Nanobody mutations against V-type proton ATPase subunit E 2-like

Target sequence: MGPQQRSAIEKVLGVYQGLLDKLVLQGLLRLLEPVVIIRCRPQDLLLVEAAVLKAIPEYMAVSHKCVEVQVDQEVHLSMNAAGGVEVYSGNQRIKVSNTLESRLDLLAQQKMPEIRKALFGANANRKFFI

Starting nanobody, numbered sequentially along the chain: QVQLQESGGGLVQAGGSLRLSCAASGSYIGSYKDDWDRQAPGKQRELVATIDSYDGTNYADSVKGRFTISRDNAKNTVYLQMNSLKPEDTAVYYCNAIALPSPYKAGAYWGQGTQVTVSS

Predicted complex (target, then binder):
Amino acid sequence: MGPQQRSAIEKVLGVYQGLLDKLVLQGLLRLLEPVVIIRCRPQDLLLVEAAVLKAIPEYMAVSHKCVEVQVDQEVHLSMNAAGGVEVYSGNQRIKVSNTLESRLDLLAQQKMPEIRKALFGANANRKFFI
Amino acid sequence: QVQLQESGGGLVQAGGSLRLSCAASGSYIGSYKDDWDRQAPGKQRELVATIDSYDGTNYADSVKGRFTISRDNAKNTVYLQMNSLKPEDTAVYYCNAIALPSPYKAGAYWGQGTQVTVSS
């Protein structure tokens, strides 16, 4: 592997690490639970562990709450998933899904009114037969 | 379950000294970072001192040269030595830590706080 390929891989990993840092923190802040379990792809375990260590100080600064976070070593997202994390309360009754697939789906749903307006303009509320 | 408990607060004259202690209970493999924060009435909480796992320290400008953070790993205790105290140091002091209860767990922990009052 040449120096140019190694540098490009390091940049991509750095961007993905930064994304995981944000997704972990966002999940913690949305849950606000004292005990949290995080699931990720098997290949992402080290990156997510690092993301947890970075997210915890920011969580403390914003929330002023105790939290204990475990990265699940037994149950994973599929190796073939696009990436990201699922963030659970300790009793696993509450989940924040911050997978790349679910983030794209959420963005599409949030933008549907804007997409409809761009396509149909002033008649965006006109009912369609069918 | 990791718990932090502050002690050593109280009333002291300006120019005096206090040593705060933050004792950790529960099993864990070590602190990644330990902080002392303070909050005076009507003010935002501020970071006072921090010590990392390599004993690197950092201090707020308002306390540099007067306060010293240290750690005794054998006792799972972090200290804040406060010298040359001023009335503006009056606050509730909180210890907090980022620690690893086990190889796959990380946590953030806060103490309940200890009052420090510096009279003129």

All structures here are computed, and every binding outcome is a prediction from a modeled interface, not a measurement.

The first variant makes A106V in the binder's CDR3, where Ala106 forms a backbone hydrogen bond with Val69 on a target strand. It is a better predicted binder and becomes the incumbent. Valine keeps that bond and adds contacts with Val52, Leu53 and Ile56 on a target helix, probably covering a hydrophobic patch that alanine cannot reach.

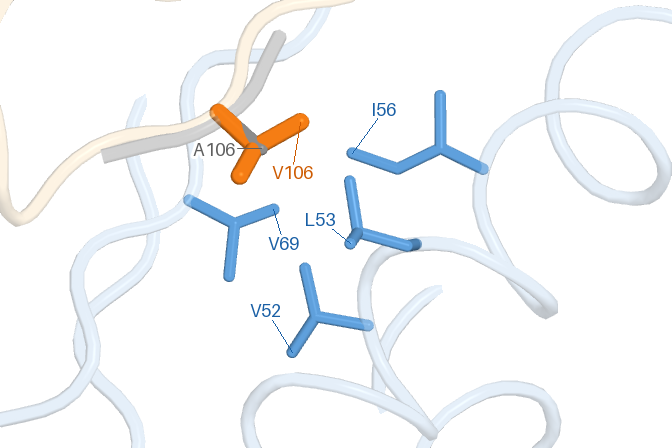
A106V beside target Val52, Leu53, Ile56 and Val69, with the old side chain gray, the new one orange and target residues blue. These views use one predicted model apiece and draw its polar contacts as dashes; some don't hold up in repeat predictions, and the text doesn't count them.

Next come Y104L, V106M and A108L, all in CDR3. Binder Tyr104, Val106 and Ala108 pair their backbones with target Val71, Val69 and Val67, while their side chains meet Gln73, the helix patch and Met60, respectively. Predicted binding is far worse, and the model finds no reliable placement. These changes may disrupt the strand pairing, though none can be blamed individually.

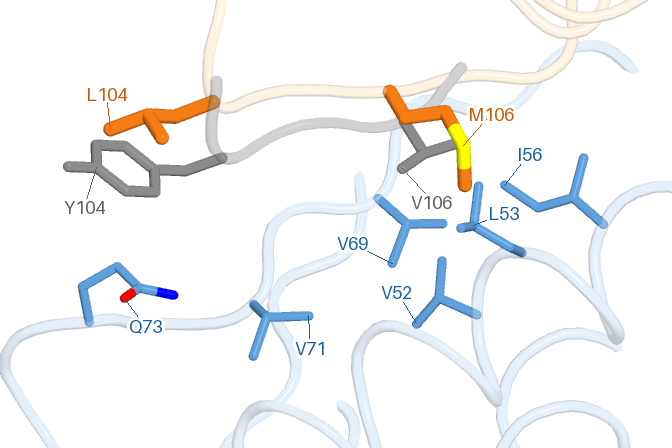
V106M and Y104L overlaid on the earlier pose, near target Leu53, Ile56, Val69 and Val71.

Y104L is then combined with A108R and Y109F. Besides the residues paired with target Val71 and Val67, this replaces Tyr109, which rests against and hydrogen-bonds to target Glu68. The variant is a much poorer predicted binder, with no dependable pose. Arginine may be too large beside Met60, and phenylalanine lacks tyrosine's hydroxyl, but their effects are not separated.

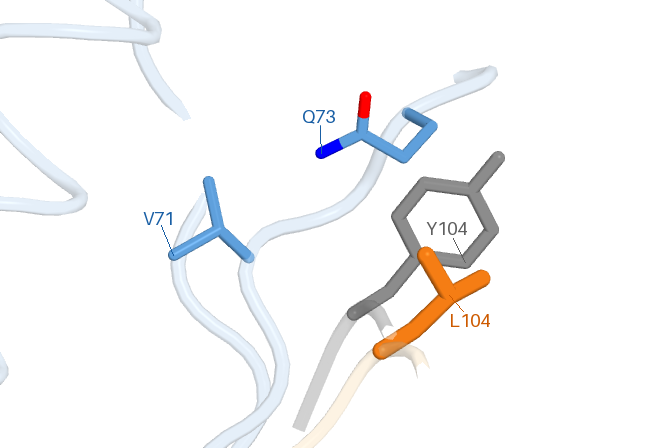
Y104L overlaid on the earlier pose, beside target Val71 and Gln73.

K105R changes a CDR3 lysine that lies against target Gln70. Predicted binding is about the same, so the incumbent stays. Arginine retains that contact and adds a salt bridge to target Glu68, perhaps too exposed to water to pay off.

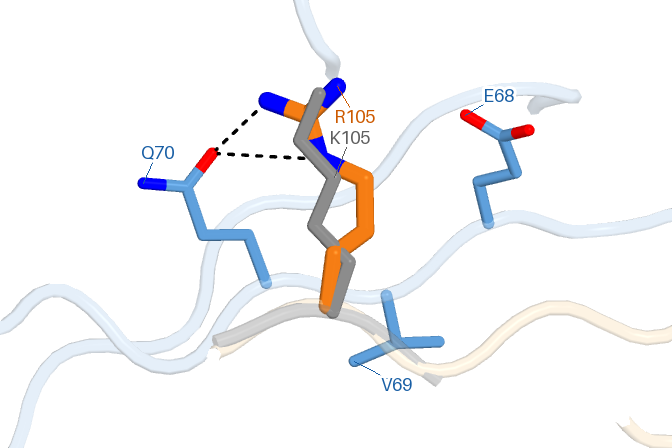
K105R with target Glu68, Val69 and Gln70.

V106W, A108P and Y109Q replace the binder's contacts with the helix patch, Met60 and Glu68. The set is expected to reduce affinity. The nanobody adopts a different pose: Trp106 meets target Leu13, Leu46 and Leu47 and hydrogen-bonds to Gln17, Pro108 touches Glu10, and Gln109 finds no consistent partner. Proline has no backbone NH to donate, which, along with tryptophan's bulk, may disfavor the original pairing.

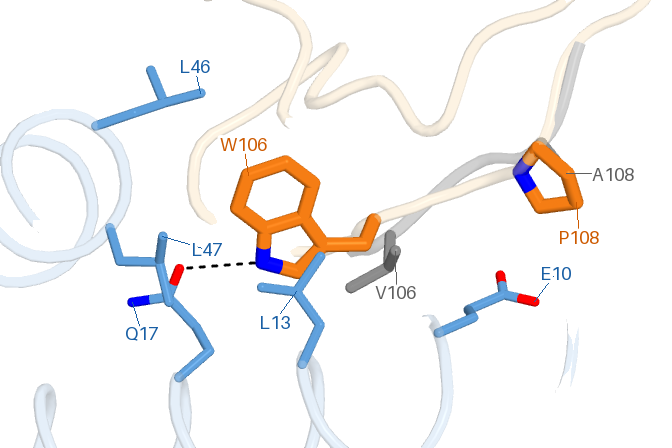
V106W and A108P, with the old binder overlaid on the new pose, near target Glu10, Leu13, Gln17, Leu46 and Leu47.

Another variant combines I98V, V106T and Y109F. In CDR3, Ile98 covers target Ile56, Pro57 and Met60, Val106 fills the helix patch, and Tyr109 bonds to Glu68. It is predicted to bind worse. Val98 loses Met60, Thr106 keeps its backbone bond but only Ile56 from the patch, and Phe109 touches Glu68 without a hydrogen bond. Binder Pro101 picks up contact with Glu68, apparently too little to offset these losses.

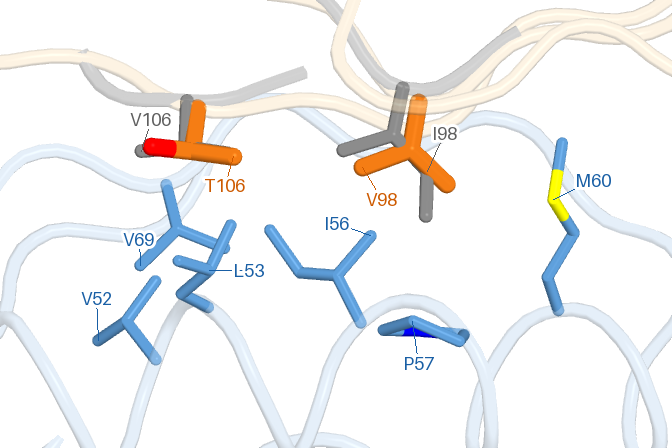
V106T and I98V with target Val52, Leu53, Ile56, Pro57, Met60 and Val69.

I98W alone alters the side chain covering target Ile56, Pro57 and Met60. By the model, this variant is far less likely to bind, and its placement is uncertain. The indole ring is probably too bulky for the space against the helix.

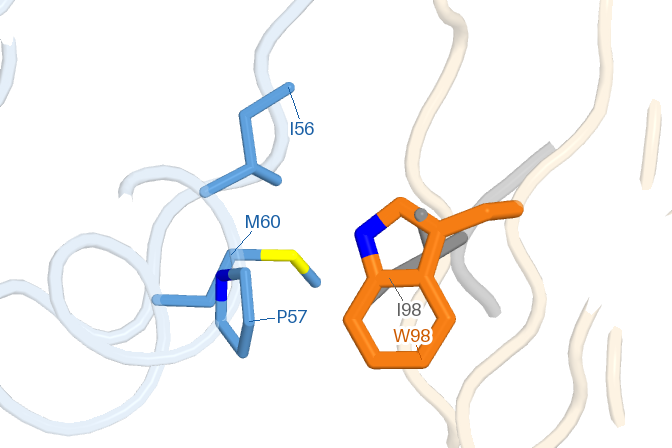
I98W beside target Ile56, Pro57 and Met60.

A108S adds a hydroxyl to the binder alanine that touches target Met60 and pairs with Val67. The result is a far poorer predicted binder with no credible pose. Such sensitivity to a small addition suggests a tight, nonpolar site.

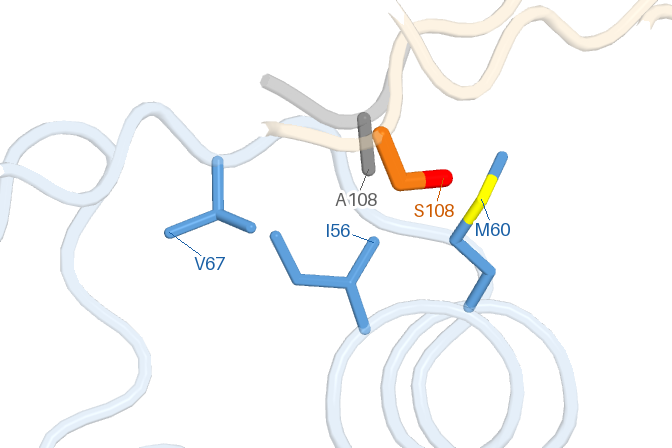
A108S overlaid on the earlier pose, near target Ile56, Met60 and Val67.

I98L, V106K and G107S change the binder's two aliphatic contacts with the helix and a glycine that only grazes target Ile56, Val67 and Glu68. They are expected to reduce affinity sharply, and no convincing complex emerges. Lysine's charge in the hydrophobic patch is a plausible cause, although serine could also crowd the strand.

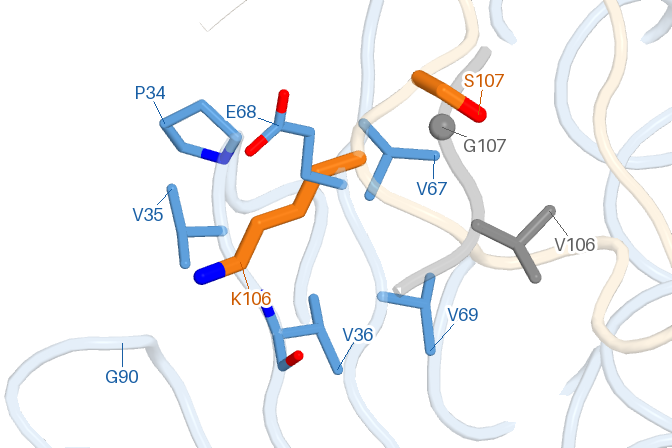
V106K and G107S overlaid on the earlier pose, near target Val35, Val36, Val67, Glu68 and Val69.

Y32N and A108G pair a change in CDR1, where Tyr32 has no persistent target contact, with removal of the methyl group touching target Met60. This variant is predicted to bind far better and takes over as incumbent. Asn32 merely brushes target Leu53, while Gly108 keeps the Val67 backbone bond, and positions 98 and 108 both lose contact with Met60. The contacts do not explain the gain. Glycine may ease the strand pairing, but neither mutation is tested alone.

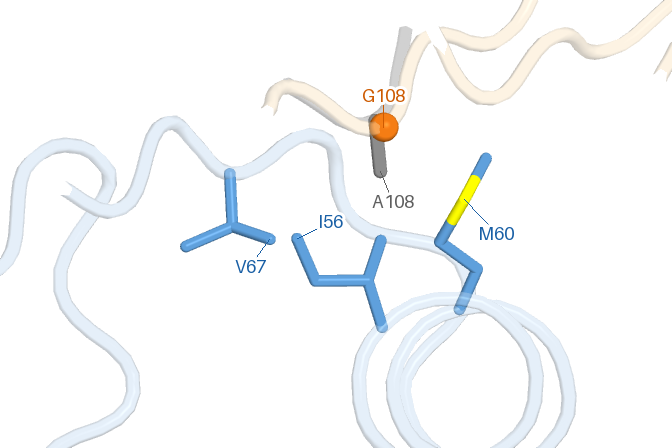
A108G with target Ile56, Met60 and Val67.

K105H and G108A replace the lysine against target Gln70 and the glycine paired with Val67. The variant is less likely to bind, by the model. His105 still touches Gln70, and Ala108 regains Met60 while keeping its backbone bond. This fits a preference for glycine at 108, though histidine may share responsibility.

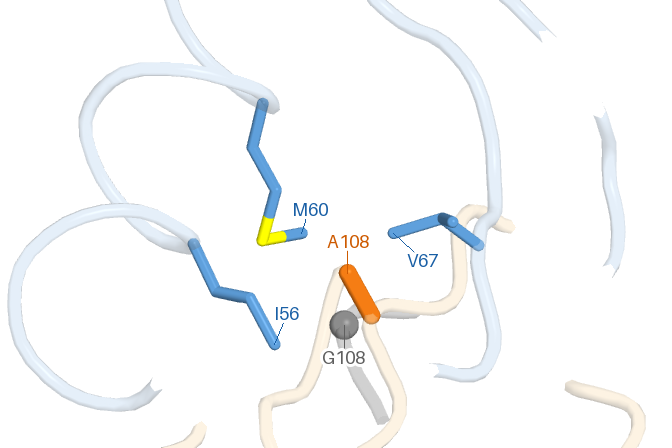
G108A with target Ile56, Met60 and Val67.

I98L, Y104L and V106A alter the binder's contacts with target Ile56 and Pro57, with Val71 and Gln73, and with the helix patch. Predicted binding falls steeply, leaving no trustworthy pose. Alanine gives up valine's earlier advantage, and the loss of the ring at 104 may add to the damage.

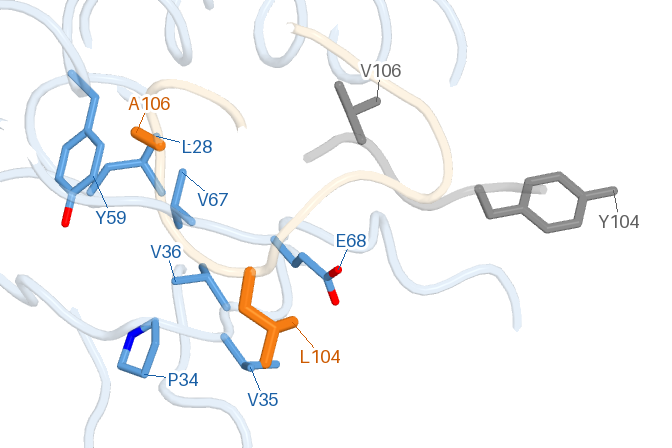
V106A and Y104L overlaid on the earlier pose, near target Pro34, Val35, Val36, Val67 and Glu68.

Y104S changes only the tyrosine that pairs with target Val71 and lies against Gln73. It is predicted to bind much worse, and the model cannot place it reliably. Serine could make the same backbone bond, so the large side chain probably supports this end of the pairing.

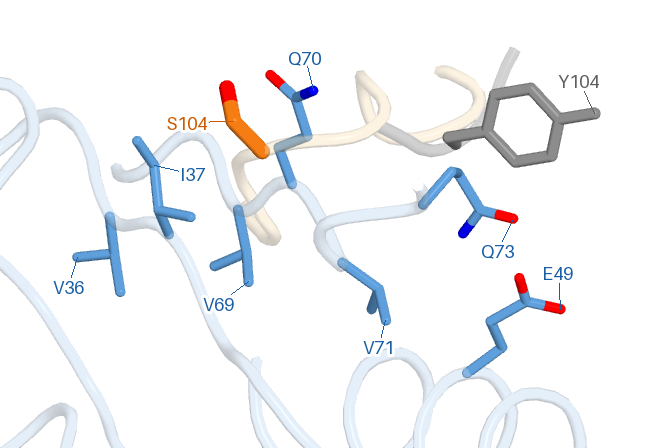
Y104S overlaid on the earlier pose, near target Glu49, Gln70, Val71 and Gln73.

Y104F removes just the hydroxyl from that tyrosine beside target Val71 and Gln73. Expected affinity is essentially unchanged, and the incumbent is kept. Phenylalanine preserves both contacts. Together with the serine and leucine variants, this points to the aromatic ring as the useful feature.

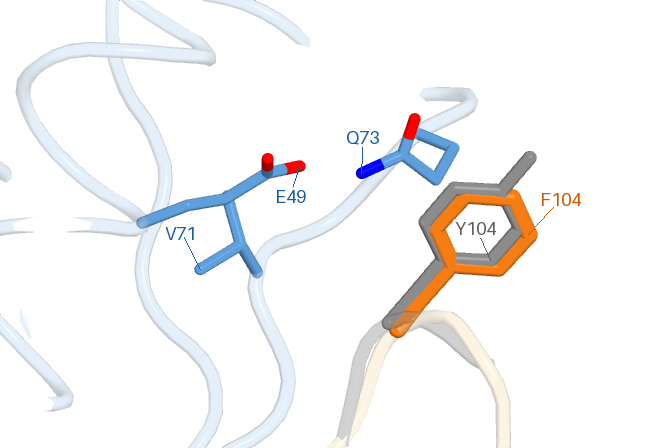
Y104F with target Glu49, Val71 and Gln73.

I98F, G108D and Y109I replace binder residues that meet target Ile56 and Pro57, Val67, and Glu68, respectively. This is a much poorer predicted binder, lacking a settled pose. Phenylalanine may crowd the helix, aspartate brings charge to a site that rejects serine, and isoleucine cannot form the side-chain bond to Glu68. Any of these could contribute.

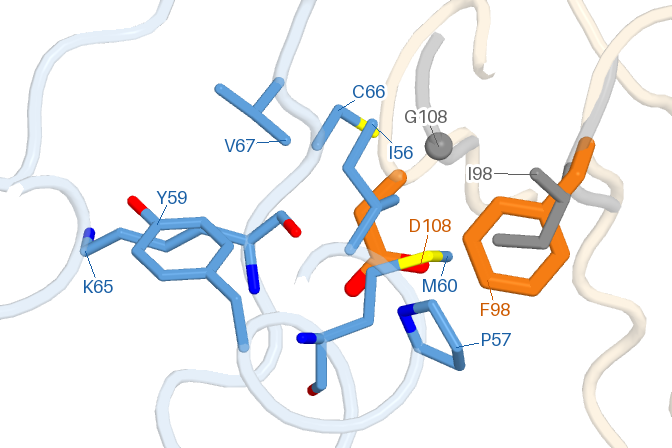
I98F and G108D overlaid on the earlier pose, near target Ile56, Pro57, Met60 and Val67.

G30R, N32Y and I98L follow. In CDR1, Gly30 has no regular target contact and Asn32 skims target Leu53, while Ile98 rests on Ile56 and Pro57. The combination is expected to enhance affinity and becomes the incumbent. The restored Tyr32 now packs against Leu53, Leu98 keeps isoleucine's partners, Arg30 has no lasting contact, and Lys105 loses Gln70. The added helix coverage may help, but credit cannot be assigned. Leucine is evidently acceptable at 98, so its earlier companions are the likelier causes of those predicted losses.

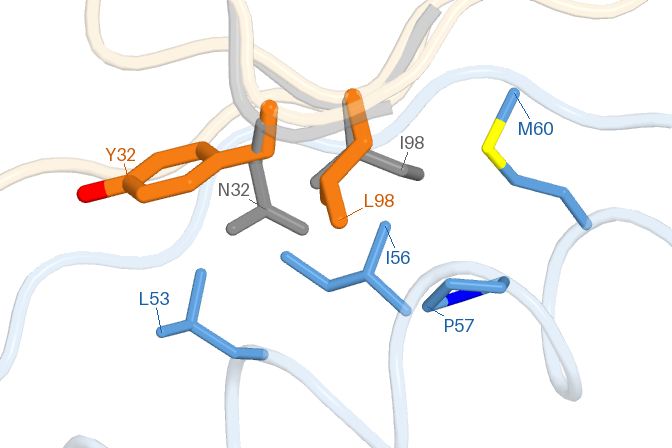
I98L and N32Y with target Leu53, Ile56, Pro57 and Met60.

P101L replaces a CDR3 proline that only just reaches target Glu68. The variant is predicted to bind better and is carried forward. Leucine packs against Glu68, and binder Lys105 regains Gln70, although Val106 loses Val52. Leucine may cover the glutamate's aliphatic stem, or removing proline may let the loop settle differently.

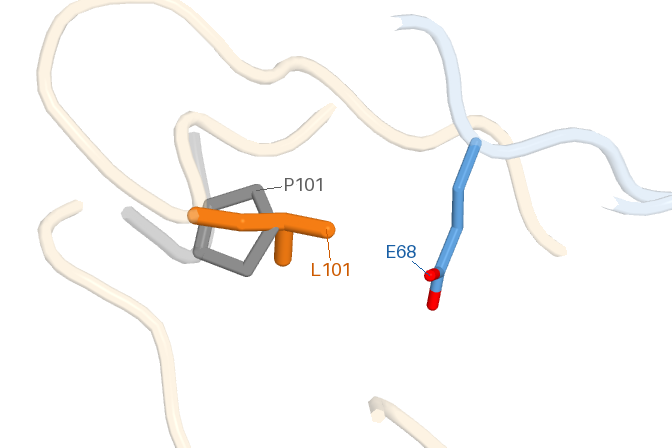
P101L beside target Glu68.

G108R and Y109L change the glycine paired with target Val67 and the tyrosine that lies against Cys66 and hydrogen-bonds to Glu68. By the model, this variant is far less likely to bind; it has no well-defined pose and is not kept. Arginine probably overfills position 108, while leucine gives up the hydrogen bond.

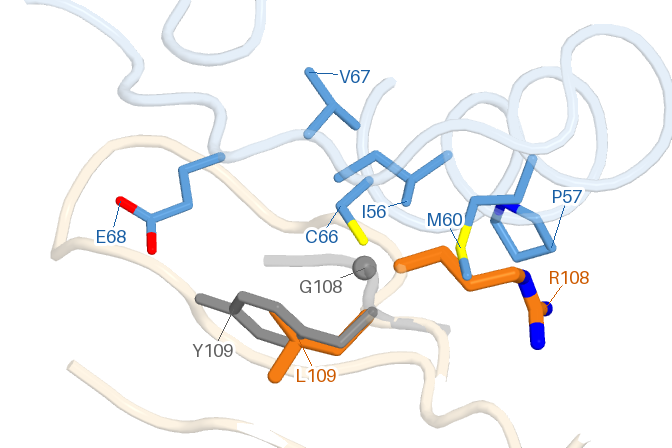
G108R and Y109L overlaid on the earlier pose, near target Met60, Cys66, Val67 and Glu68.

The best design overall carries G30R, I98L, P101L, A106V and A108G, with Tyr32 restored. It has a confidently modeled interface and is predicted to bind far better than the start.

Final sequence: QVQLQESGGGLVQAGGSLRLSCAASGSYIRSYKDDWDRQAPGKQRELVATIDSYDGTNYADSVKGRFTISRDNAKNTVYLQMNSLKPEDTAVYYCNALALLSPYKVGGYWGQGTQVTVSS

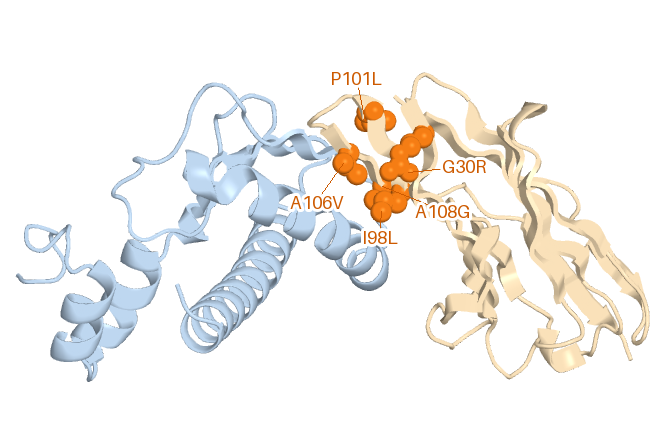
The final complex, with the target pale blue, the binder pale orange and side chains that differ from the start as orange spheres.

The predictions favor a CDR3 that pairs with the target strand through backbone bonds from binder positions 104, 106 and 108 to Val71, Val69 and Val67. Position 104 favors an aromatic ring, either tyrosine or phenylalanine, and 106 favors valine against target Leu53 and Ile56. Position 108 appears to suit glycine best and tolerates alanine, while every variant with anything larger is predicted to bind worse.

Against the target helix, the model favors leucine or isoleucine at binder position 98, with Tyr32 on Leu53 and Lys33 on Pro57 in the final design. Target Glu68 is met by Leu101, a hydrogen bond from Tyr109 and a salt bridge from Lys105, where arginine scores no differently in an earlier design. Binder Asn96 touches target Met60, and framework Arg45 meets His64 while Trp110 spans Met60 and His64 to Cys66, though these three positions are untested.

The predictions argue against tryptophan at 98, serine at 104 and serine at 108. On weaker evidence from combined mutations, they also discourage polar or bulky residues at 106 and replacement of Tyr109.